# Substitutions in a minibinder against TnpV

The target is the TnpV protein from Gemmiger.

Target sequence: MDSKLTAEQEKLAALIESDYALLKFGYYGQEYEFAVAERDPRLYRKMLKRPDYHQFIADKDKQYRHETSVMMAVLADMRGITPTTKQENESGWYKTMFSLKAETETFTRNSILHDVETDF

Starting binder sequence: MSEREEIKKALKELDEQSAELIKKRDEIQESLESFKKELAEHEKNGGKNDEEGQFLKSMIAKLEFNLSDIEASLAQIERKKKLLEEVLEE

Folding the sequences together gives this model.
């Protein structure tokens, strides 16, 4: 997906990302770490020894969290969801976000696996 | 600090993160139970699609979304602990 977001999609992505407060514990960065370890435990140990290890993983987490929010925003937009939908039907908003989160997890995991293949 | 000591420190930090998330999970579960009981009582009294019913449904949906995130994070912490424990064994 190499497309520029519309202004409406950008607002939607920002709103979605704000609802992920509890996932700010570095969830996606850890998924990257798991992918590295699964590919080769020795690469994982080498990664742990990096002087910039914590910042490196924090940057990966920020990347994937943003990519997930963008994908969710695109999918939500395709379903007719707008930034005002939350105010008009908050329960429907969260039910939709719940469904889209499950759908985008595979996309984000595949992005992580691709990056692990190219990073090493 | 040695590699083994850094791994043991990371394991301790994961336990602390897990304890914080468990506390939040328990708070959310308690709130969910309360809101679900309140919604059921509201619907029993004939109110369903009014403003109070919609508010209760919104709170429940939001909390269920947040609970799903916390449970995923707790599972991830356990997976990382296992990974680090395996590294420590070598």
């Amino acid at each position: 997906m190499d497309s520029k977001l519309t202004a409406e999609q950008e607002k939607l992505a920002a709103l979605i990302e704000s609802d992920y407060a509890l996932l700010k514990f570095g969830y996606y960065g850890q998924e990257y770490e798991f992918a590295v370890a699964e590919r080769d435990p020795r690469l994982y140990r080498k990664m742990l020894k990096r002087p910039d290890y914590h910042q490196f993983i924090a940057d990966k987490d920020k990347q994937y969290r943003h990519e997930t929010s963008v994908m969710m925003a695109v999918l939500a937009d395709m379903r007719g969801i707008t930034p005002t939908t939350k105010q008009e039907n908050e329960s429907g908003w969260y039910k939709t976000m719940f469904s889209l989160k499950a759908e985008t997890e595979t996309f984000t995991r595949n992005s992580i696996l691709h990056d692990v293949e190219t990073d090493f | 600090m040695s590699e083994r000591e850094e791994i043991k420190k990371a394991l301790k930090e994961l336990d602390e993160q897990s304890a914080e998330l468990i506390k939040k999970r328990d708070e959310i579960q308690e709130s969910l139970e309360s809101f679900k009981k309140e919604l059921a009582e509201h619907e029993k009294n004939g109110g369903k699609n009014d403003e109070e019913g919609q508010f209760l449904k919104s709170m429940i949906a939001k909390l269920e979304f947040n609970l799903s995130d916390i449970e995923a994070s707790l599972a991830q912490i356990e997976r990382k602990k296992k990974l680090l424990e395996e590294v420590l064994e070598e």

All structures and binding effects here are computed rather than measured, and the predictions may be mistaken.

## R79K

With R79K, in the binder's second helix, the modelled interface is essentially unchanged. Lysine rests against the target's Phe34 as arginine did, suggesting that either long, positively charged side chain can cover this ring. The starting design remains the running best.

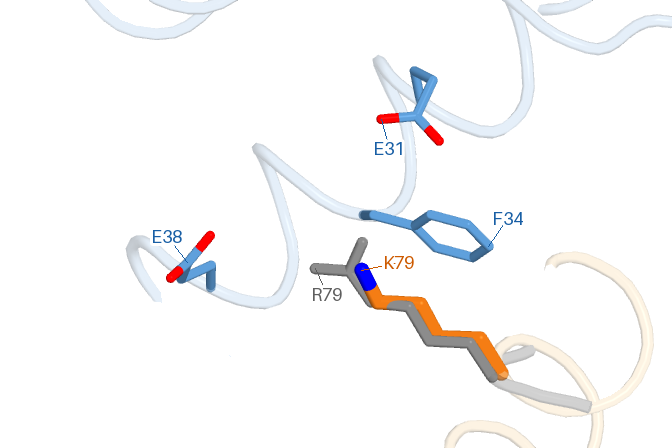
R79K near target Glu31, Phe34 and Glu38, with the old side chain gray, the new one orange and target residues blue. These views use one predicted model apiece and draw its polar contacts as dashes; the text follows the consensus of the predictions, so the two can differ.

## E20Q

E20Q, in the first helix, makes no appreciable difference to the modelled interface. Neither glutamate nor glutamine keeps a steady contact with the target, so removing the charge probably has little to affect. Binder Glu20 stays.

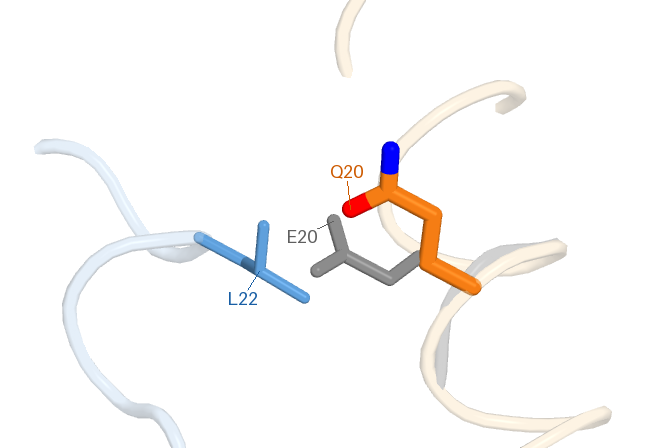
E20Q near target Leu22, with the old binder laid onto the new pose.

## A10I

The modelled interface improves with A10I. Alanine at this first-helix position has no lasting contact, whereas isoleucine reaches the target's Tyr53 and His54. The larger hydrophobic side chain probably helps by covering ring surfaces that a methyl group cannot reach. This mutant becomes the running best.

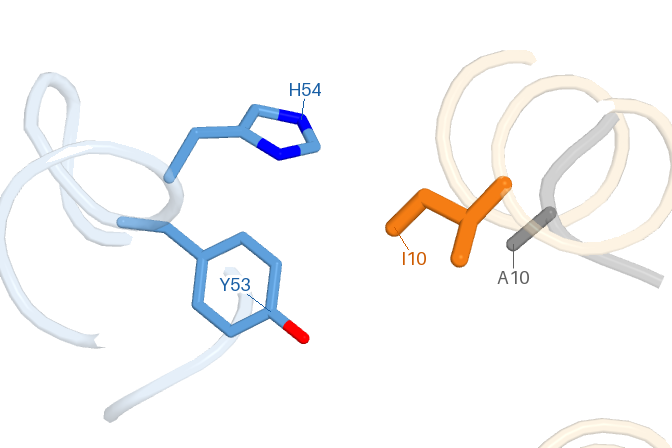
A10I beside target Tyr53 and His54.

## L84W

L84W makes the modelled interface deteriorate sharply. Leucine, late in the second helix, lies against target Tyr44 and Leu48, but tryptophan retains only Leu48. Binder Ile10 also loses target His54, and binder Glu3 no longer rests against target Lys49. The bulky indole appears to fit poorly and disturb the neighboring helix, and Leu84 is retained.

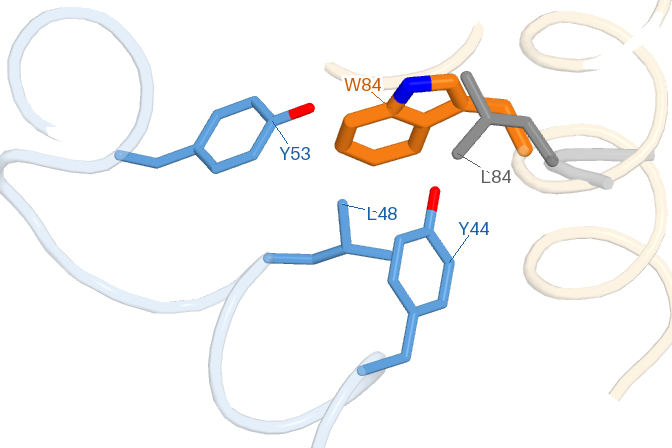
L84W among target Tyr44, Leu48 and Tyr53.

## I10S + F65Y + Q76Y

When I10S, F65Y and Q76Y are combined, the modelled interface deteriorates greatly. Serine gives up the contacts of Ile10 with target Tyr53 and His54. In the second helix, Tyr65 keeps phenylalanine's partners, target Tyr94, Met97 and Phe98. Tyr76 still meets target Tyr27, Gln30 and Phe34 and hydrogen-bonds to Glu31, but lacks glutamine's bond to the Tyr27 backbone.

Either loss could matter, and the mutant does not separate them. None of its substitutions is kept.

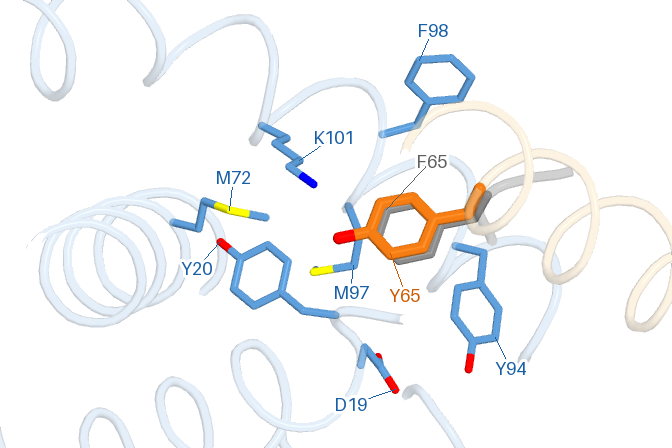
F65Y with nearby target residues, including Tyr94, Met97, Phe98 and Lys101.

## E6T + Q76W + K80I

The combination E6T + Q76W + K80I also causes a severe deterioration of the modelled interface, and the binder can no longer be placed reliably. In the running best, Glu6 has no steady partner and Gln76 hydrogen-bonds to target Tyr27 and Glu31. Lys80, a helical turn further on, forms a salt bridge with target Glu33 and a hydrogen bond with Tyr53.

Hydrophobic replacements at 76 and 80 may leave this polar patch unsatisfied, although no single substitution can be blamed from this result. The mutant is discarded.

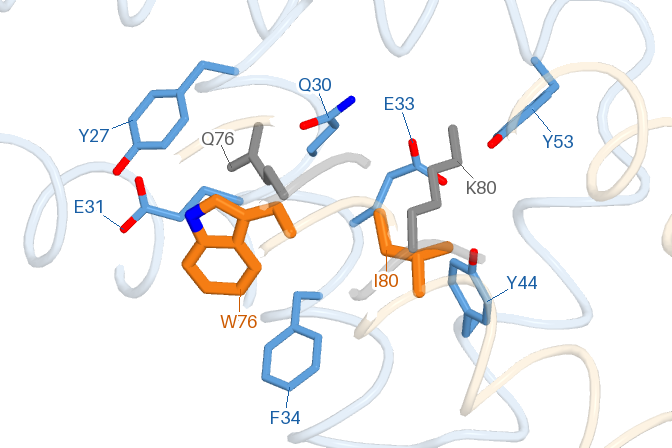
Q76W and K80I near target Tyr27, Gln30, Glu31, Glu33, Phe34 and Tyr53.

## K80M

With K80M alone, the modelled interface deteriorates markedly. Methionine touches target Glu33 but loses lysine's salt bridge to it, the hydrogen bond to Tyr53 and the contacts with Gln30 and Phe34. The binder shifts, gaining a salt bridge from its Glu13 to target Lys24 while its Ile10, Gln76 and Leu83 each lose a partner.

Methionine resembles lysine in length and flexibility, so the missing charged amino group is the likely cause. Lys80 stays.

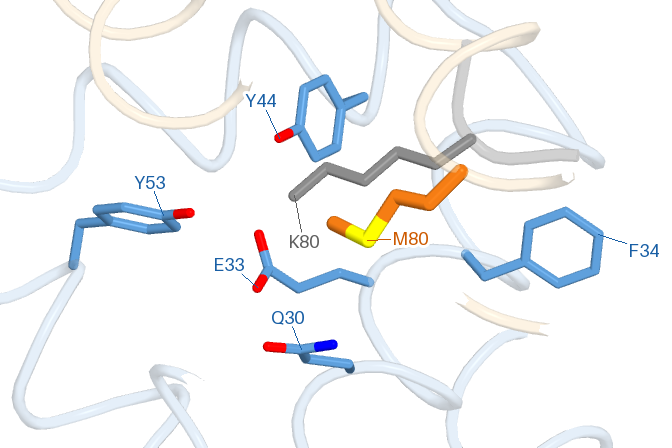
K80M among target Gln30, Glu33, Phe34, Tyr44 and Tyr53.

## E3Q

E3Q leaves the modelled interface about where it was. Glutamate, near the start of the first helix, forms a salt bridge with target Lys49, while glutamine only grazes Leu48 and Lys49. An ion pair at the edge of an interface may be worth little because water competes for both charges. The running best keeps Glu3.

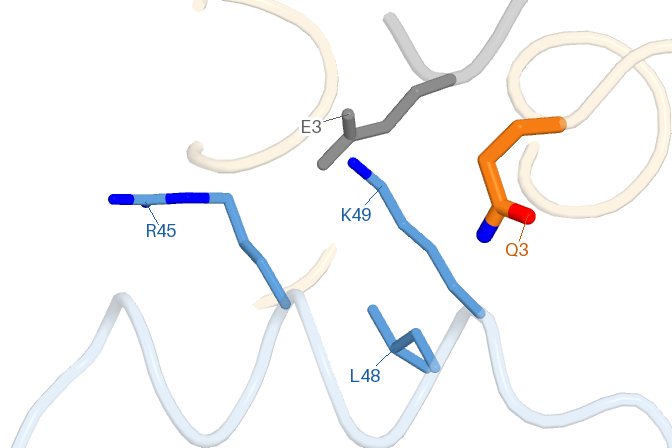
E3Q near target Arg45, Leu48 and Lys49.

## K80I

Under K80I the modelled interface deteriorates drastically, with no dependable binding arrangement. Like methionine, isoleucine cannot supply lysine's polar bonds to target Glu33 and Tyr53, which again points to the amino group. This substitution alone is enough to produce a collapse like that of E6T + Q76W + K80I, though the other two are not thereby shown to be harmless. It is rejected.

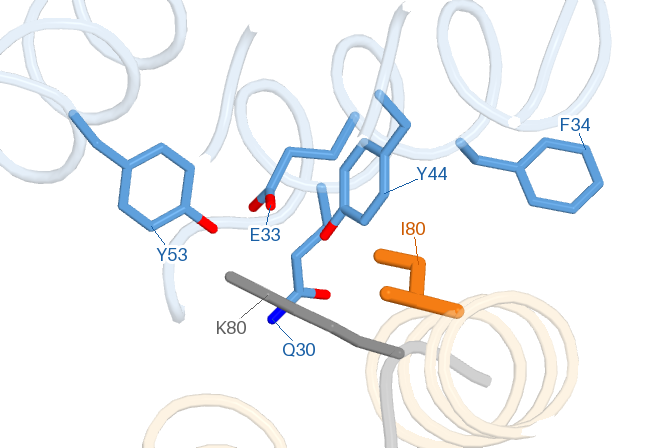
K80I with target Gln30, Glu33, Phe34, Tyr44 and Tyr53.

## S58E + D69R + R79Y

S58E, D69R and R79Y, all in the second helix, together make the modelled interface deteriorate steeply, leaving the binder's position uncertain. In the running best, Ser58 touches target Glu90 and hydrogen-bonds to the Ser91 backbone, Asp69 pairs with target Lys24 and Lys101, and Arg79 covers target Phe34.

The mutant would put an acid beside an acid at 58 and a base between lysines at 69. Repulsion is plausible at either site, but the effects cannot be separated, and nothing is carried forward.

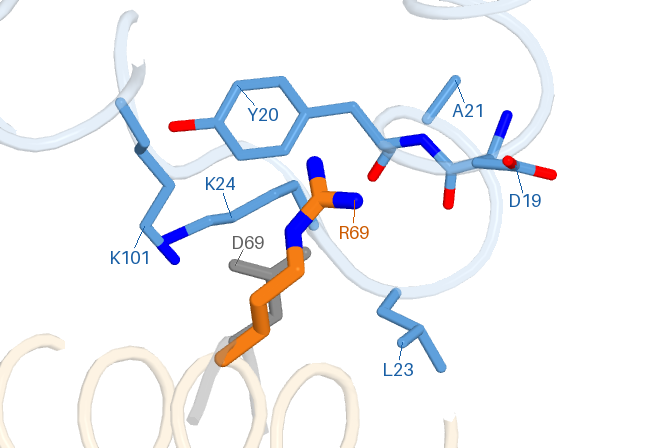
D69R near target Leu23, Lys24 and Lys101, with the mutant laid onto the earlier design's pose.

## E90Q

The modelled interface holds steady with E90Q, at the binder's C-terminus. The salt bridge to target Arg45 becomes a hydrogen bond to the same residue, so a neutral polar partner seems sufficient here. Binder Glu90 is left in place.

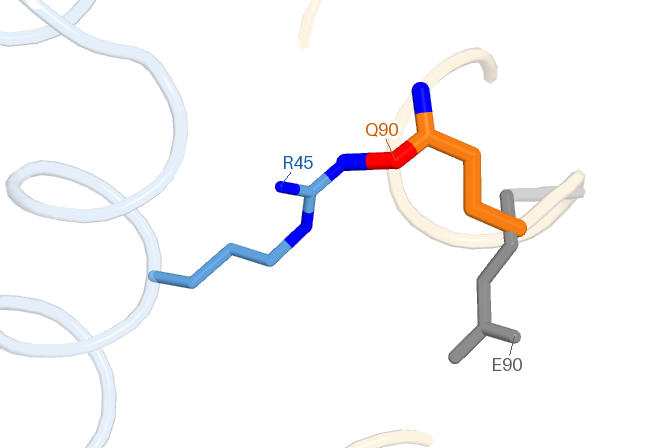
E90Q beside target Arg45.

## A72E

A72E, in the second helix, improves the modelled interface. Alanine only brushes target Lys24 and Tyr27, whereas glutamate lies along Lys24 and forms a salt bridge with it. Nearby, binder Ser68 gains a hydrogen bond to target Lys101, and binder Ser73 gains one to the backbone of target Leu23.

These additions apparently outweigh the unfavorable closeness of the new carboxylate to target Glu105. The running best now carries A10I + A72E.

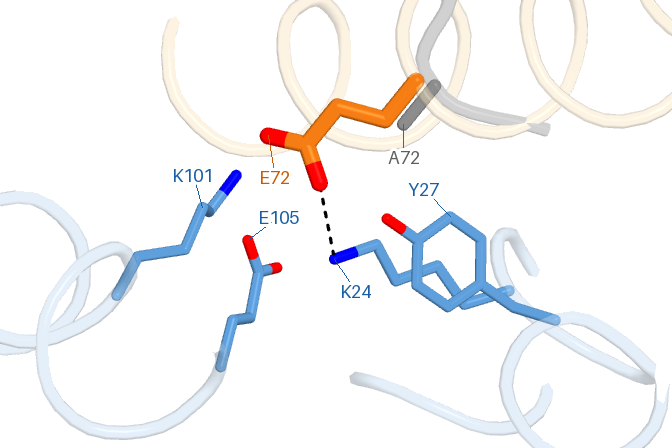
A72E among target Lys24, Tyr27, Lys101 and Glu105.

## S58R + K80D + V87Q

With S58R + K80D + V87Q, the modelled interface deteriorates badly and no convincing placement emerges. Arginine replaces a small residue next to target Glu90 and Ser91, and glutamine replaces a valine that rests against target Tyr44 and Arg45. Aspartate would face target Glu33 with a like charge.

The earlier results at position 80 make K80D a strong suspect, although the other substitutions may contribute. The running best stands.

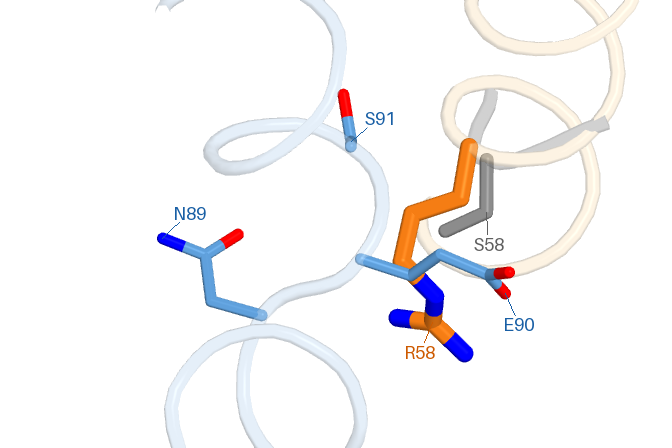
S58R near target Asn89, Glu90 and Ser91, with the mutant laid onto the earlier design's pose.

## K24E + K62A + L83I

A large deterioration of the modelled interface follows from K24E + K62A + L83I. The binder's first-helix Lys24 has no steady contact, and its replacement gains a salt bridge with the target's own Lys24. In the second helix, Ala62 still touches target Tyr94, as lysine did. Ile83 keeps target Phe34 and Tyr44 but loses leucine's contact with Ala37.

Elsewhere, the first helix gains contact with target Phe25, while binder Ile10, Asn66 and Ser68 lose their links to target His54, Leu23 and Lys101, respectively. These mixed changes do not clearly explain so large a decline, and the mutant is dropped.

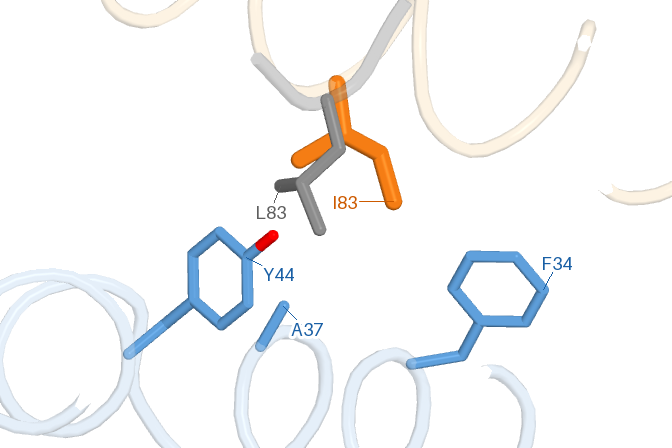
L83I beside target Phe34, Ala37 and Tyr44.

## E6I + N66W + Q76N

Together, E6I, N66W and Q76N improve the modelled interface. Isoleucine reaches target Lys49 from a first-helix position that had no steady contact. Tryptophan meets target Leu23, as asparagine did, but offers a broader nonpolar surface. Asn76, though shorter than glutamine, preserves the hydrogen bonds to target Glu31 and the Tyr27 backbone, along with the contacts to Gln30 and Phe34.

Binder Glu3 adds a salt bridge to target Arg45, while a few contacts lapse, including that of binder Ile10 with target His54. Extra hydrophobic contact could explain the gain, but no substitution can be credited individually. All three enter the running best.

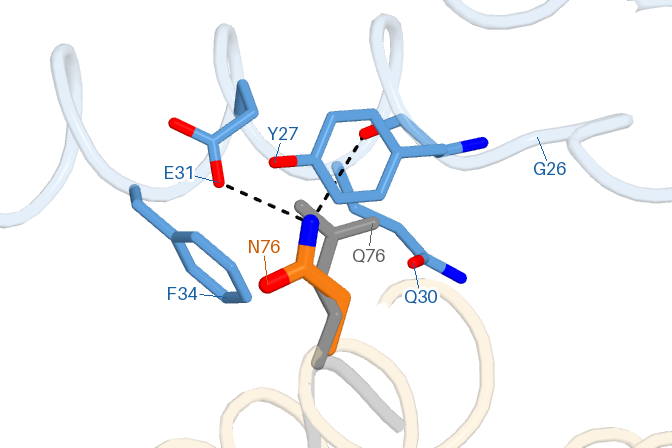
Q76N among target Gly26, Tyr27, Gln30, Glu31 and Phe34.

## W66K + I70L + E72Y

The modelled interface deteriorates heavily under W66K + I70L + E72Y, and the binder has no trustworthy position. In the running best, Trp66 and Ile70 both contact target Leu23, and Glu72 forms salt bridges with target Lys24 and Lys101. Tyrosine cannot form those bridges, and Lys66 would bring positive charge toward a region that already has it. These remain possible causes only, and the mutant is set aside.

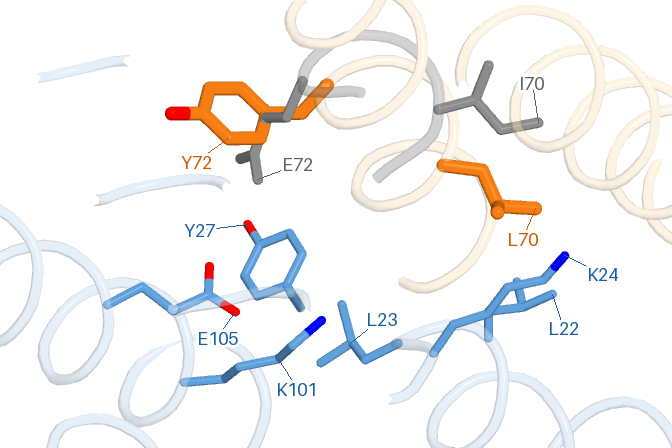
E72Y and I70L near target Leu23, Lys24, Tyr27, Lys101 and Glu105.

## D69F

D69F causes the modelled interface to deteriorate. Phenylalanine touches target Leu23 and Lys101 but forfeits aspartate's salt bridges to Lys24 and Lys101. Binder Trp66 and Ile70 also lose target Leu23, and binder Ser68 loses its hydrogen bond to Lys101. A large nonpolar ring seems to disrupt this polar site and its neighbors, despite some new contacts further away. Asp69 is retained.

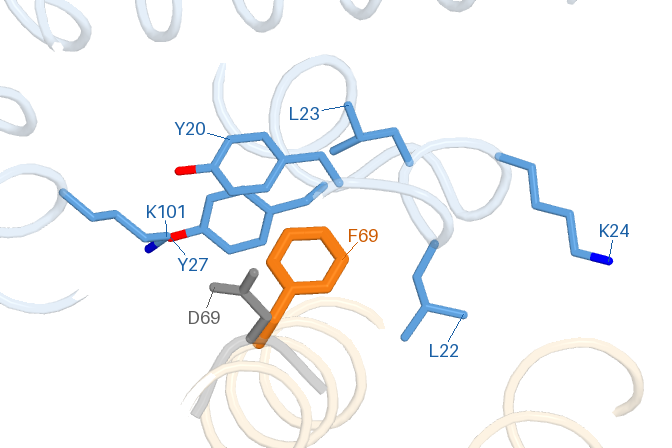
D69F with nearby target residues, including Leu23, Lys24 and Lys101.

## D69N

With D69N, the modelled interface shows no real change. Asparagine also gives up the salt bridges, and binder Glu72 no longer lies along target Lys24. However, the new residue still touches Lys24 and hydrogen-bonds to target Lys101. Compared with D69F, this suggests that small size and polarity matter more here than charge. The running best keeps Asp69.

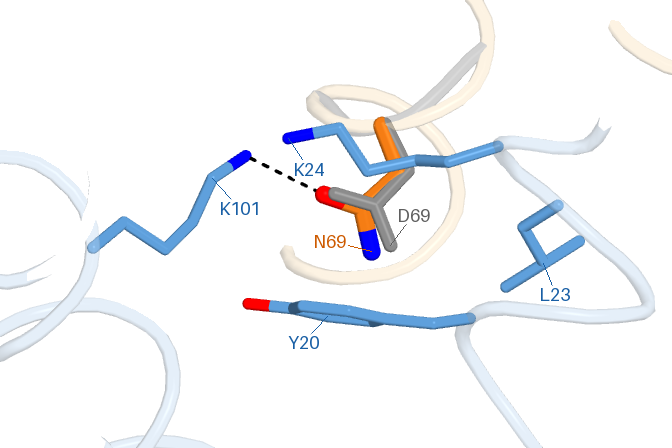
D69N among target Tyr20, Leu23, Lys24 and Lys101.

## The final design

The best design overall carries E6I + A10I + N66W + A72E + Q76N. Its modelled interface is confidently predicted and greatly improved over the start.

Final binder sequence: MSEREIIKKILKELDEQSAELIKKRDEIQESLESFKKELAEHEKNGGKNDEEGQFLKSMIAKLEFWLSDIEESLANIERKKKLLEEVLEE

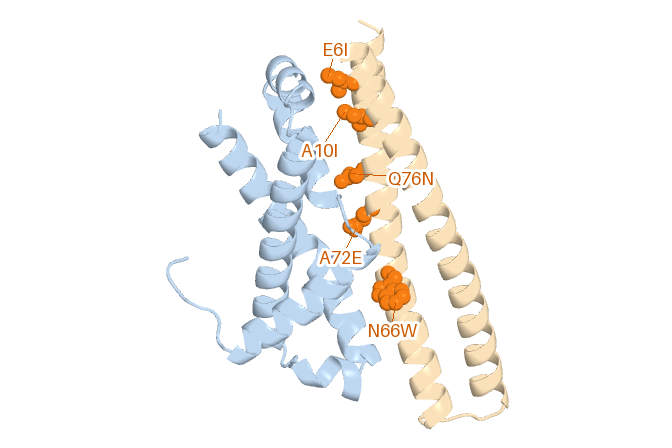
The final complex, with the target pale blue, the binder pale orange and the side chains that differ from the start as orange spheres.

## What this target wants from a binder

The second helix carries most of the predicted interface. The predictions most clearly favor lysine at binder position 80, facing target Glu33 and Tyr53. Beside target Lys24 and Lys101, they favor glutamate at 72 and a small polar residue, aspartate or asparagine, at 69. At 76, either glutamine or asparagine can hydrogen-bond to target Glu31 and the Tyr27 backbone.

Around these polar anchors, the predictions favor well-fitted hydrophobic side chains: binder Ile10 against target Tyr53, and binder Leu84 against target Tyr44 and Leu48. The best model also has Phe65 against target Tyr94, Met97 and Phe98, Leu83 against target Phe34, Ala37 and Tyr44, Trp66 and Ile70 against target Leu23, and Ile6 against target Lys49, although none of these is tested alone.

Conservative substitutions at binder positions 3, 20, 79 and 90 have little predicted effect. The changes to avoid, by these predictions, are a nonpolar replacement for Lys80 and a bulky aromatic ring at 69 or 84.